The target was a condensation domain-containing protein from an unclassified Caballeronia, with the sequence: MLPLTETQARAVRHAVPASGRRAVFRLPGVPDSERLARALTRVAEQCQALRWRVVDSEDGPRYQVHEYGLNKLEVIDLDVADELGVLSTISMLGDRPLRIDTGAPWAMTLLRGQTASFLVFVCHPGLLDRFSLQPLFRALSQAFSDEPVDARLSLDQQALASADRHSRSR

The starting design was an 80-residue minibinder: MKIKIEEYENDGKYIIPYDLEDVVEVDGEDDIVDKARELKKELDEDFDPDSEAEVKRVNGKIFIKYKSEPNTWIVVDIID

Predicted starting complex, target first:
Amino acid sequence: MLPLTETQARAVRHAVPASGRRAVFRLPGVPDSERLARALTRVAEQCQALRWRVVDSEDGPRYQVHEYGLNKLEVIDLDVADELGVLSTISMLGDRPLRIDTGAPWAMTLLRGQTASFLVFVCHPGLLDRFSLQPLFRALSQAFSDEPVDARLSLDQQALASADRHSRSR
Amino acid sequence: MKIKIEEYENDGKYIIPYDLEDVVEVDGEDDIVDKARELKKELDEDFDPDSEAEVKRVNGKIFIKYKSEPNTWIVVDIID
């Protein structure tokens, strides 16, 4: 189990569901949703932060890494040419409360239109900063194309390096 | 009344969300556009505070587009 940073501990105290991390990518088409779901699973295997939950311990809250990802890819069908409808949906997805203690503290949603789509990622602010969200979508694209996954997520890099170092020292 | 104000910028590949204010008070709906101008000017020195606003209401939310920023919508929720 890993200790929380000061920023993570502040976020875990339920400080800001409304200020959760969001990233929205326009896709150049409509991907096969099962292939995308498998790619998301591969990314979660490489990025341990996507498999974290916060558990109580004698020394305060700690991260526990689950062996498998906890979330499935969500799919919402909508008219993606309706820009305001898309933005309304993204806003709604960002407003949903995320739990960092009993489930995965993030959600990935495919907004699926007839000829275009968006990926919407929302995460608890104790998980990833806003600058690691582009690397996340790059990693997902790599996994979708059966390429090696880039594990250089910014916030997760320190936790990933710490956990990886612990695992490798065995 | 209390509102939440978000901004969405479309750069062609991404839609970039910004939280302008989680909670802010305004006197009424007629003041929302001007409140959004104030916040934009505070955050972006190059924002044109005299830019004409297009306002639409969709699914109980208020959407504001300033003519000077054609790739950006501001989304307002009334929370009380």
């Amino acid at each position: 189990m890993l200790p929380l940073t000061e920023t993570q501990a502040r976020a875990v105290r339920h400080a800001v569901p409304a200020s959760g991390r969001r990233a929205v990518f326009r896709l150049p088409g409509v991907p096969d949703s099962e292939r995308l779901a498998r790619a998301l699973t591969r990314v979660a295997e490489q990025c341990q932060a996507l498999r974290w939950r916060v558990v109580d311990s004698e020394d305060g809250p700690r991260y526990q890494v689950h062996e498998y990802g906890l979330n499935k890819l969500e799919v919402i069908d909508l008219d993606v040419a309706d820009e305001l409808g898309v933005l309304s949906t993204i806003s709604m997805l960002g407003d949903r409360p995320l739990r960092i203690d009993t489930g995965a503290p993030w959600a990935m949603t495919l907004l699926r239109g007839q000829t275009a789509s968006f990926l919407v990622f929302v995460c608890h602010p104790g998980l990833l900063d806003r600058f690691s969200l582009q690397p996340l979508f790059r990693a997902l694209s790599q996994a979708f194309s059966d390429e090696p996954v880039d594990a250089r997520l910014s916030l997760d890099q320190q936790a990933l390096a710490s956990a990886d170092r612990h695992s490798r020292s065995r | 009344m209390k509102i939440k104000i978000e901004e969405y910028e479309n750069d062609g590949k991404y839609i970039i969300p910004y939280d302008l204010e989680d909670v802010v008070e305004v006197d009424g709906e007629d003041d929302i556009v001007d409140k959004a101008r104030e916040l934009k000017k505070e955050l972006d020195e190059d924002f044109d505070p005299d830019s004409e606003a297009e306002v639409k209401r969709v699914n109980g939310k208020i959407f504001i587009k300033y003519k000077s920023e054609p790739n950006t919508w501001i989304v307002v929720d009334i929370i009380d």

The site combined a target strand, bearing R22, V24, F25 and R26, with a helix running from E83 to D95. The binder paired its backbone with that strand and laid the side chains of its sheet against the helix. All structures and binding effects described here, however plausible, were computed rather than measured. Each trial was compared with the parent, the best design up to that point.

Trial 1 made the substitution K56G, and predicted affinity was sharply reduced. In the binder's fourth strand, K56 had rested against target L84; with glycine, no reliable complex was obtained. Glycine removes the side chain and makes a strand more flexible, and either effect may have been responsible.

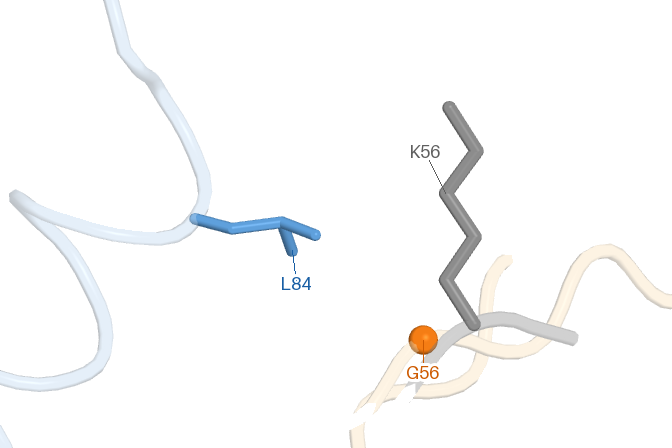
K56G beside target L84, with the old side chain in gray, the new in orange and target residues in blue. In every panel, a dashed line is a polar contact in that particular model; the text goes by what most predictions agree on, which may be fewer bonds.

In trial 2, K61G brought a large decrease in predicted binding. This fifth-strand lysine had lain against target S88 and hydrogen-bonded to target S91. Glycine could supply neither contact, and the binder's placement again became uncertain.

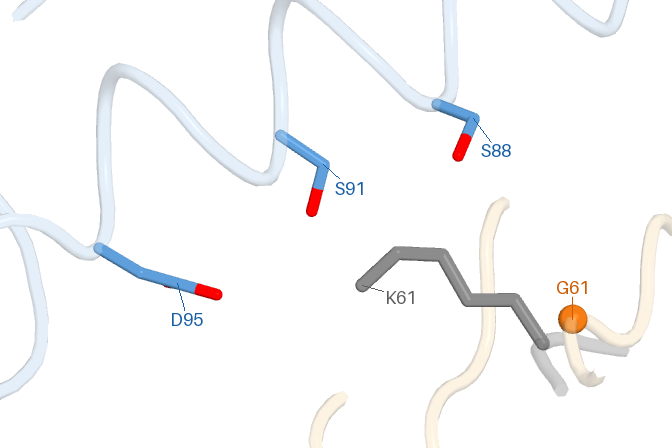
K61G with target S88, S91 and D95.

The I15W variant of trial 3 was expected to bind more weakly than the parent. Binder I15, in the second strand, made a backbone hydrogen bond to target V24 and nestled among V24, L87 and F118. Tryptophan kept these contacts and also reached target E83, but binder E6 lost its hydrogen bond to target S91. The bulky ring may have fitted this hydrophobic patch less well.

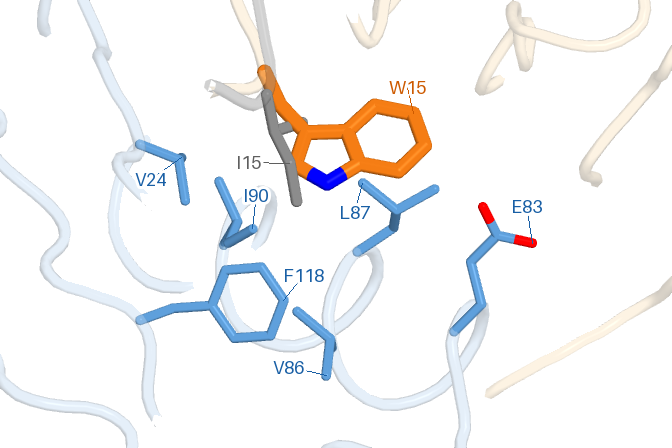
I15W among target V24, E83, V86, L87, I90 and F118.

With P17D, in trial 4, modelled binding deteriorated. The second-strand proline had packed against target R22. Aspartate, despite a charge complementary to arginine, made no lasting contact, and the salt bridge from binder D19 to R22 disappeared. Proline's shape apparently mattered more here than an added charge.

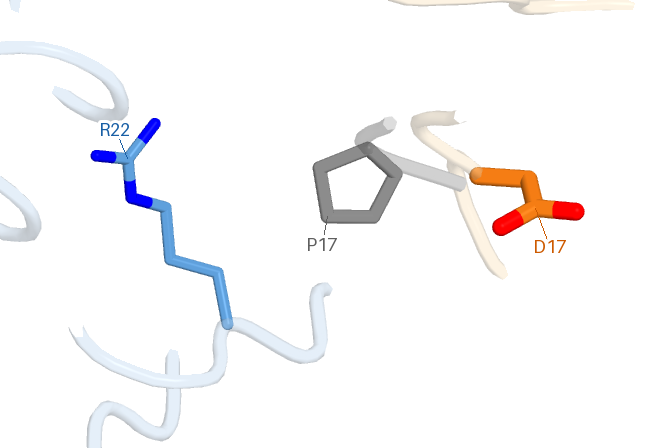
P17D beside target R22.

Trial 5 combined D19P/K56Y, which seemed in the model to hurt binding. Proline gave up the second-strand salt bridge to target R22, while tyrosine still touched target L84. Binder E6 also lost its hydrogen bond to target S91. The cost could not be assigned to either substitution alone.

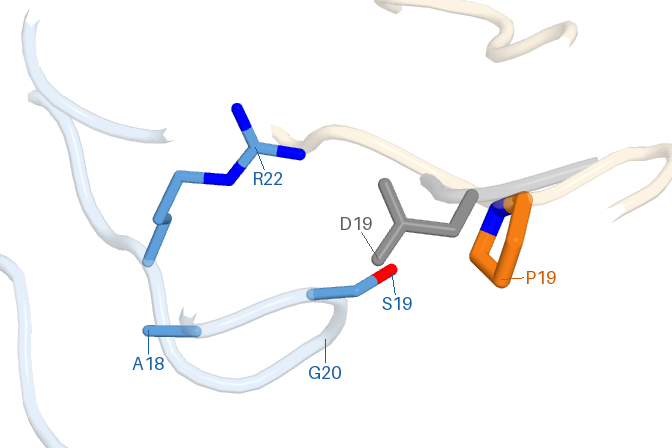
D19P near target A18, S19, G20 and R22.

Applied to the parent in trial 6, D19S was predicted to be roughly neutral. Serine made no persistent target contact, so the bridge to R22 was again lost, although binder N59 gained a hydrogen bond to target S88. The bridge thus appeared dispensable, and its loss alone was unlikely to explain the previous two trials.

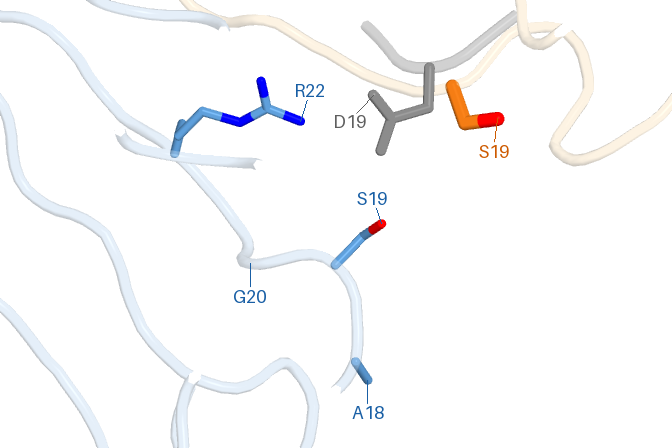
D19S near target A18, S19, G20 and R22.

After D19I/W73H, in trial 7, computed affinity was reduced. Isoleucine only grazed target S19 and R22. In the binder's sixth strand, histidine retained tryptophan's packing against target E83, L84 and L87 but not its hydrogen bond to E83. Since position 19 had tolerated serine, the smaller ring was a plausible cause, though isoleucine may have carried its own cost.

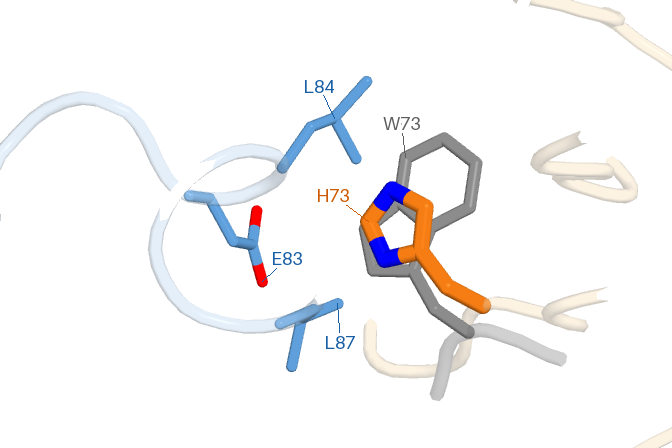
W73H against target E83, L84 and L87.

Trial 8 introduced Y14L, and the predicted change in binding was a steep decrease. This binder loop position lay against target F25 both before and after, so the contacts did not explain the loss.

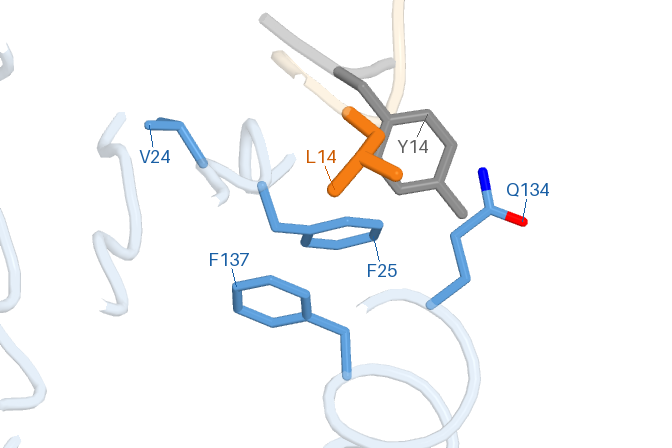
Y14L with target V24, F25, Q134 and F137.

The E6Q/I15L variant of trial 9 was expected to bind far more weakly than the parent. In the binder's first strand, E6 had formed a salt bridge with target R22 and a hydrogen bond with S91, while lying near the like-charged D95. Glutamine removed the charge, and leucine shifted the branch point of the side chain facing target V24, L87 and F118. No dependable arrangement emerged, and the two effects could not be separated.

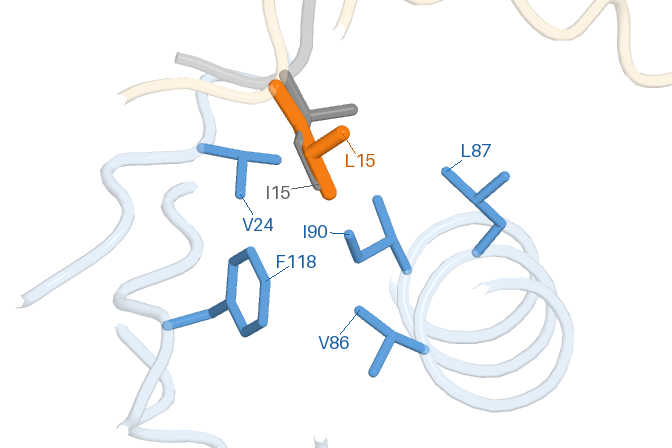
I15L among target V24, V86, L87, I90 and F118.

For K4H/I15L, in trial 10, modelled binding deteriorated severely. Binder K4, also in the first strand, had formed a salt bridge with target D95, which a shorter, mostly neutral histidine would struggle to maintain. The complex was again poorly defined. The shared I15L came under suspicion, but each pair had also removed a salt-bridging charge.

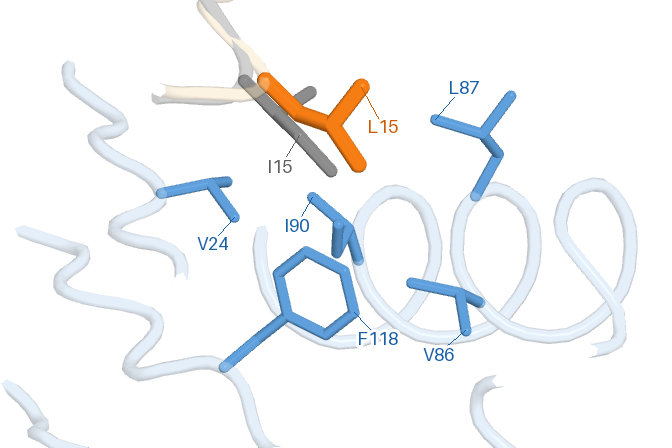
I15L, as made in trial 10, with target V24, V86, L87, I90 and F118.

Trial 11 paired K13L/K56N, which appeared to hurt predicted binding. The binder's loop residue K13 had made a backbone hydrogen bond with target R26, whereas leucine scarcely reached it. Asparagine still met target L84, but the binder shifted, losing the links from its K4, E6 and I15 to target D95, S91 and L87, respectively. The disturbance had spread well beyond the substituted positions.

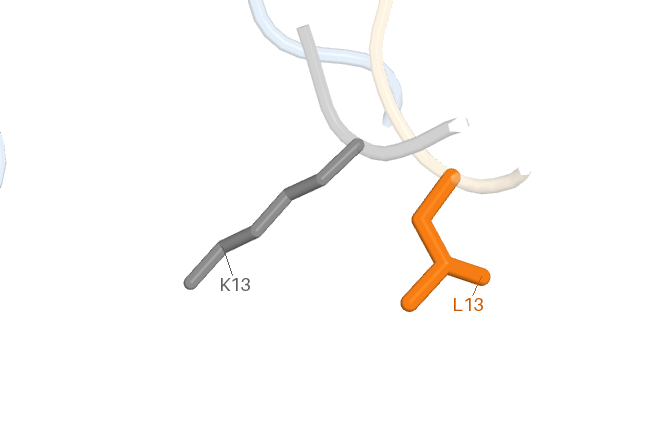
K13L, with no target residue close enough to be drawn.

In trial 12, Y14M/I15V disfavored binding in the model. Methionine remained against target F25. Valine preserved the backbone bond and the packing on target V24 and F118, but touched I90 in place of L87. The smaller side chain may have underfilled the patch, although methionine could also have contributed.

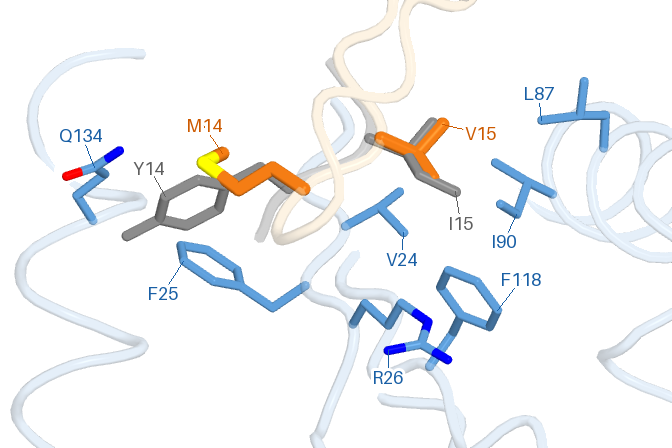
Y14M/I15V with target V24, F25, R26, L87, I90, F118 and Q134.

After V58K, in trial 13, predicted affinity improved. The fourth-strand valine had contacted only target L84. Lysine kept that contact, extended along G85 and formed a salt bridge with D82, in the loop just before the target helix. Its long hydrocarbon stem and charged tip probably suited this meeting of nonpolar and acidic surfaces. The variant became the parent.

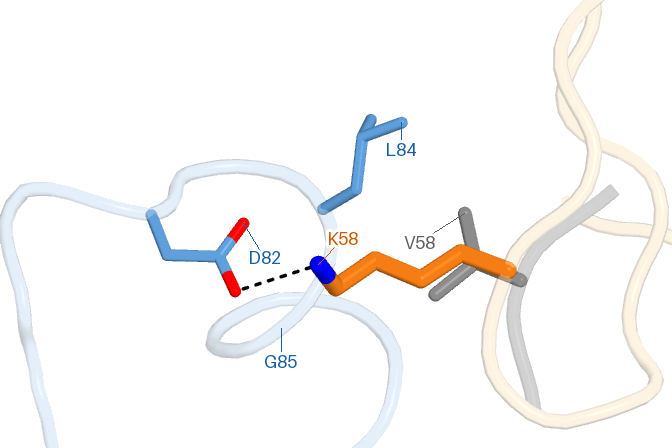
V58K with target D82, L84 and G85.

Trial 14 made K56V/K58N, with little change in computed binding. Both new side chains touched target L84, but the contacts with D82 and G85 were gone. Valine, which favors strands, may have compensated, or the salt bridge may have mattered less than it appeared to. The parent, with both lysines, was retained.

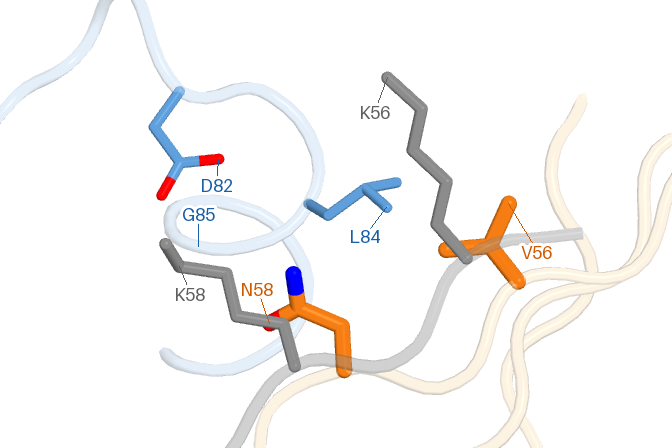
K56V/K58N with target D82, L84 and G85.

The P17T variant of trial 15 was expected to bind more weakly than the parent. Threonine kept the packing on target R22 and added a hydrogen bond to its backbone, yet binder I15 lost contact with target L87. Taken with P17D, this suggested that proline's rigidity helped position the neighboring binder residues.

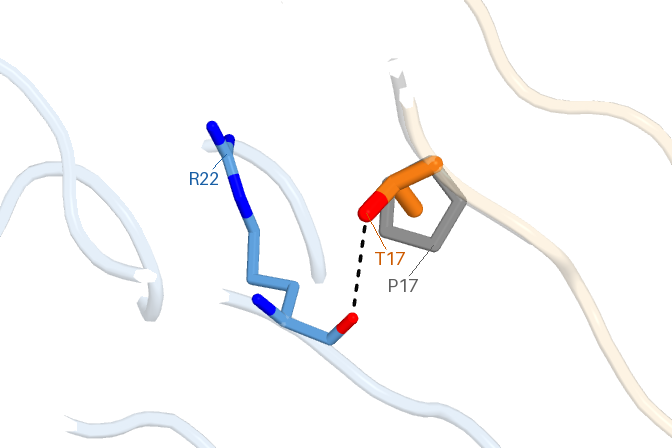
P17T beside target R22.

For Y14R/D31N, in trial 16, modelled binding improved. Arginine lay against target F25, as tyrosine had, while position 31, in the binder's first helix, made no sustained contact before or after. Binder I15 gained packing on target I90, and binder D19 a hydrogen bond to target S19. Like tyrosine, and unlike leucine or methionine, arginine has a flat, polar end that may suit a neighboring aromatic ring, but its effect was not separated from that of D31N. Both substitutions were kept.

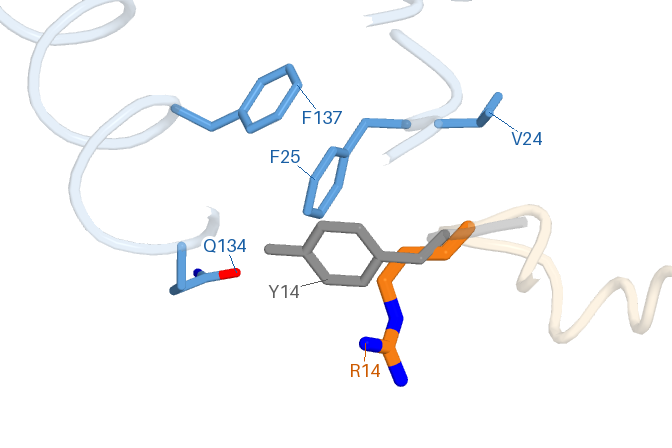
Y14R with target V24, F25, Q134 and F137.

The best design overall carried Y14R/D31N/V58K. It was predicted to bind far better than the starting design, with a confidently modelled interface, and had the sequence: MKIKIEEYENDGKRIIPYDLEDVVEVDGEDNIVDKARELKKELDEDFDPDSEAEVKRKNGKIFIKYKSEPNTWIVVDIID

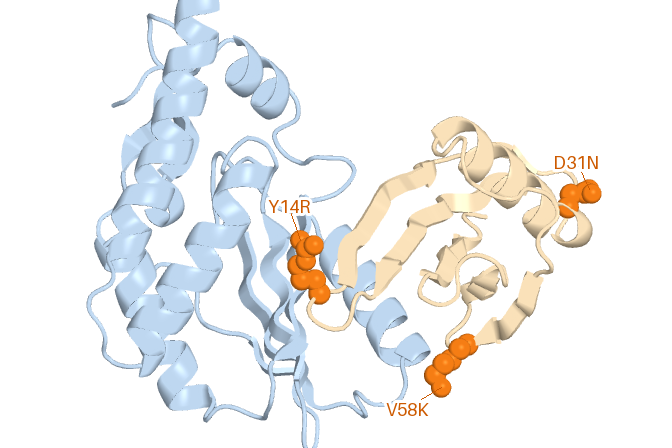
The final complex, with the target in pale blue, the binder in pale orange and side chains that differ from the start as orange spheres.

For this target, the predictions favored backbone pairing from binder positions 13 and 15 to target R26 and V24, with isoleucine at 15 filling the patch of V24, L87, I90 and F118. Beside these, they favored proline at 17 against target R22, and tyrosine or arginine at 14 against target F25, the arginine tested only with D31N.

Along the target helix, the preferred binder kept Y8, F63 and W73 on the surface around L84 and L87, a side chain at 56 on L84, and lysine at 61 on S88. Complementary charges bordered this packing, with binder K4, E6 and K58 facing target D95, R22 and D82, although the first two were changed only alongside I15L and the third could be exchanged together with K56V. Position 19 tolerated serine. The predictions argued against glycine at 56 or 61, leucine at 14, reshaping the side chain at 15, and trading proline 17 for a polar residue, even one that added a hydrogen bond.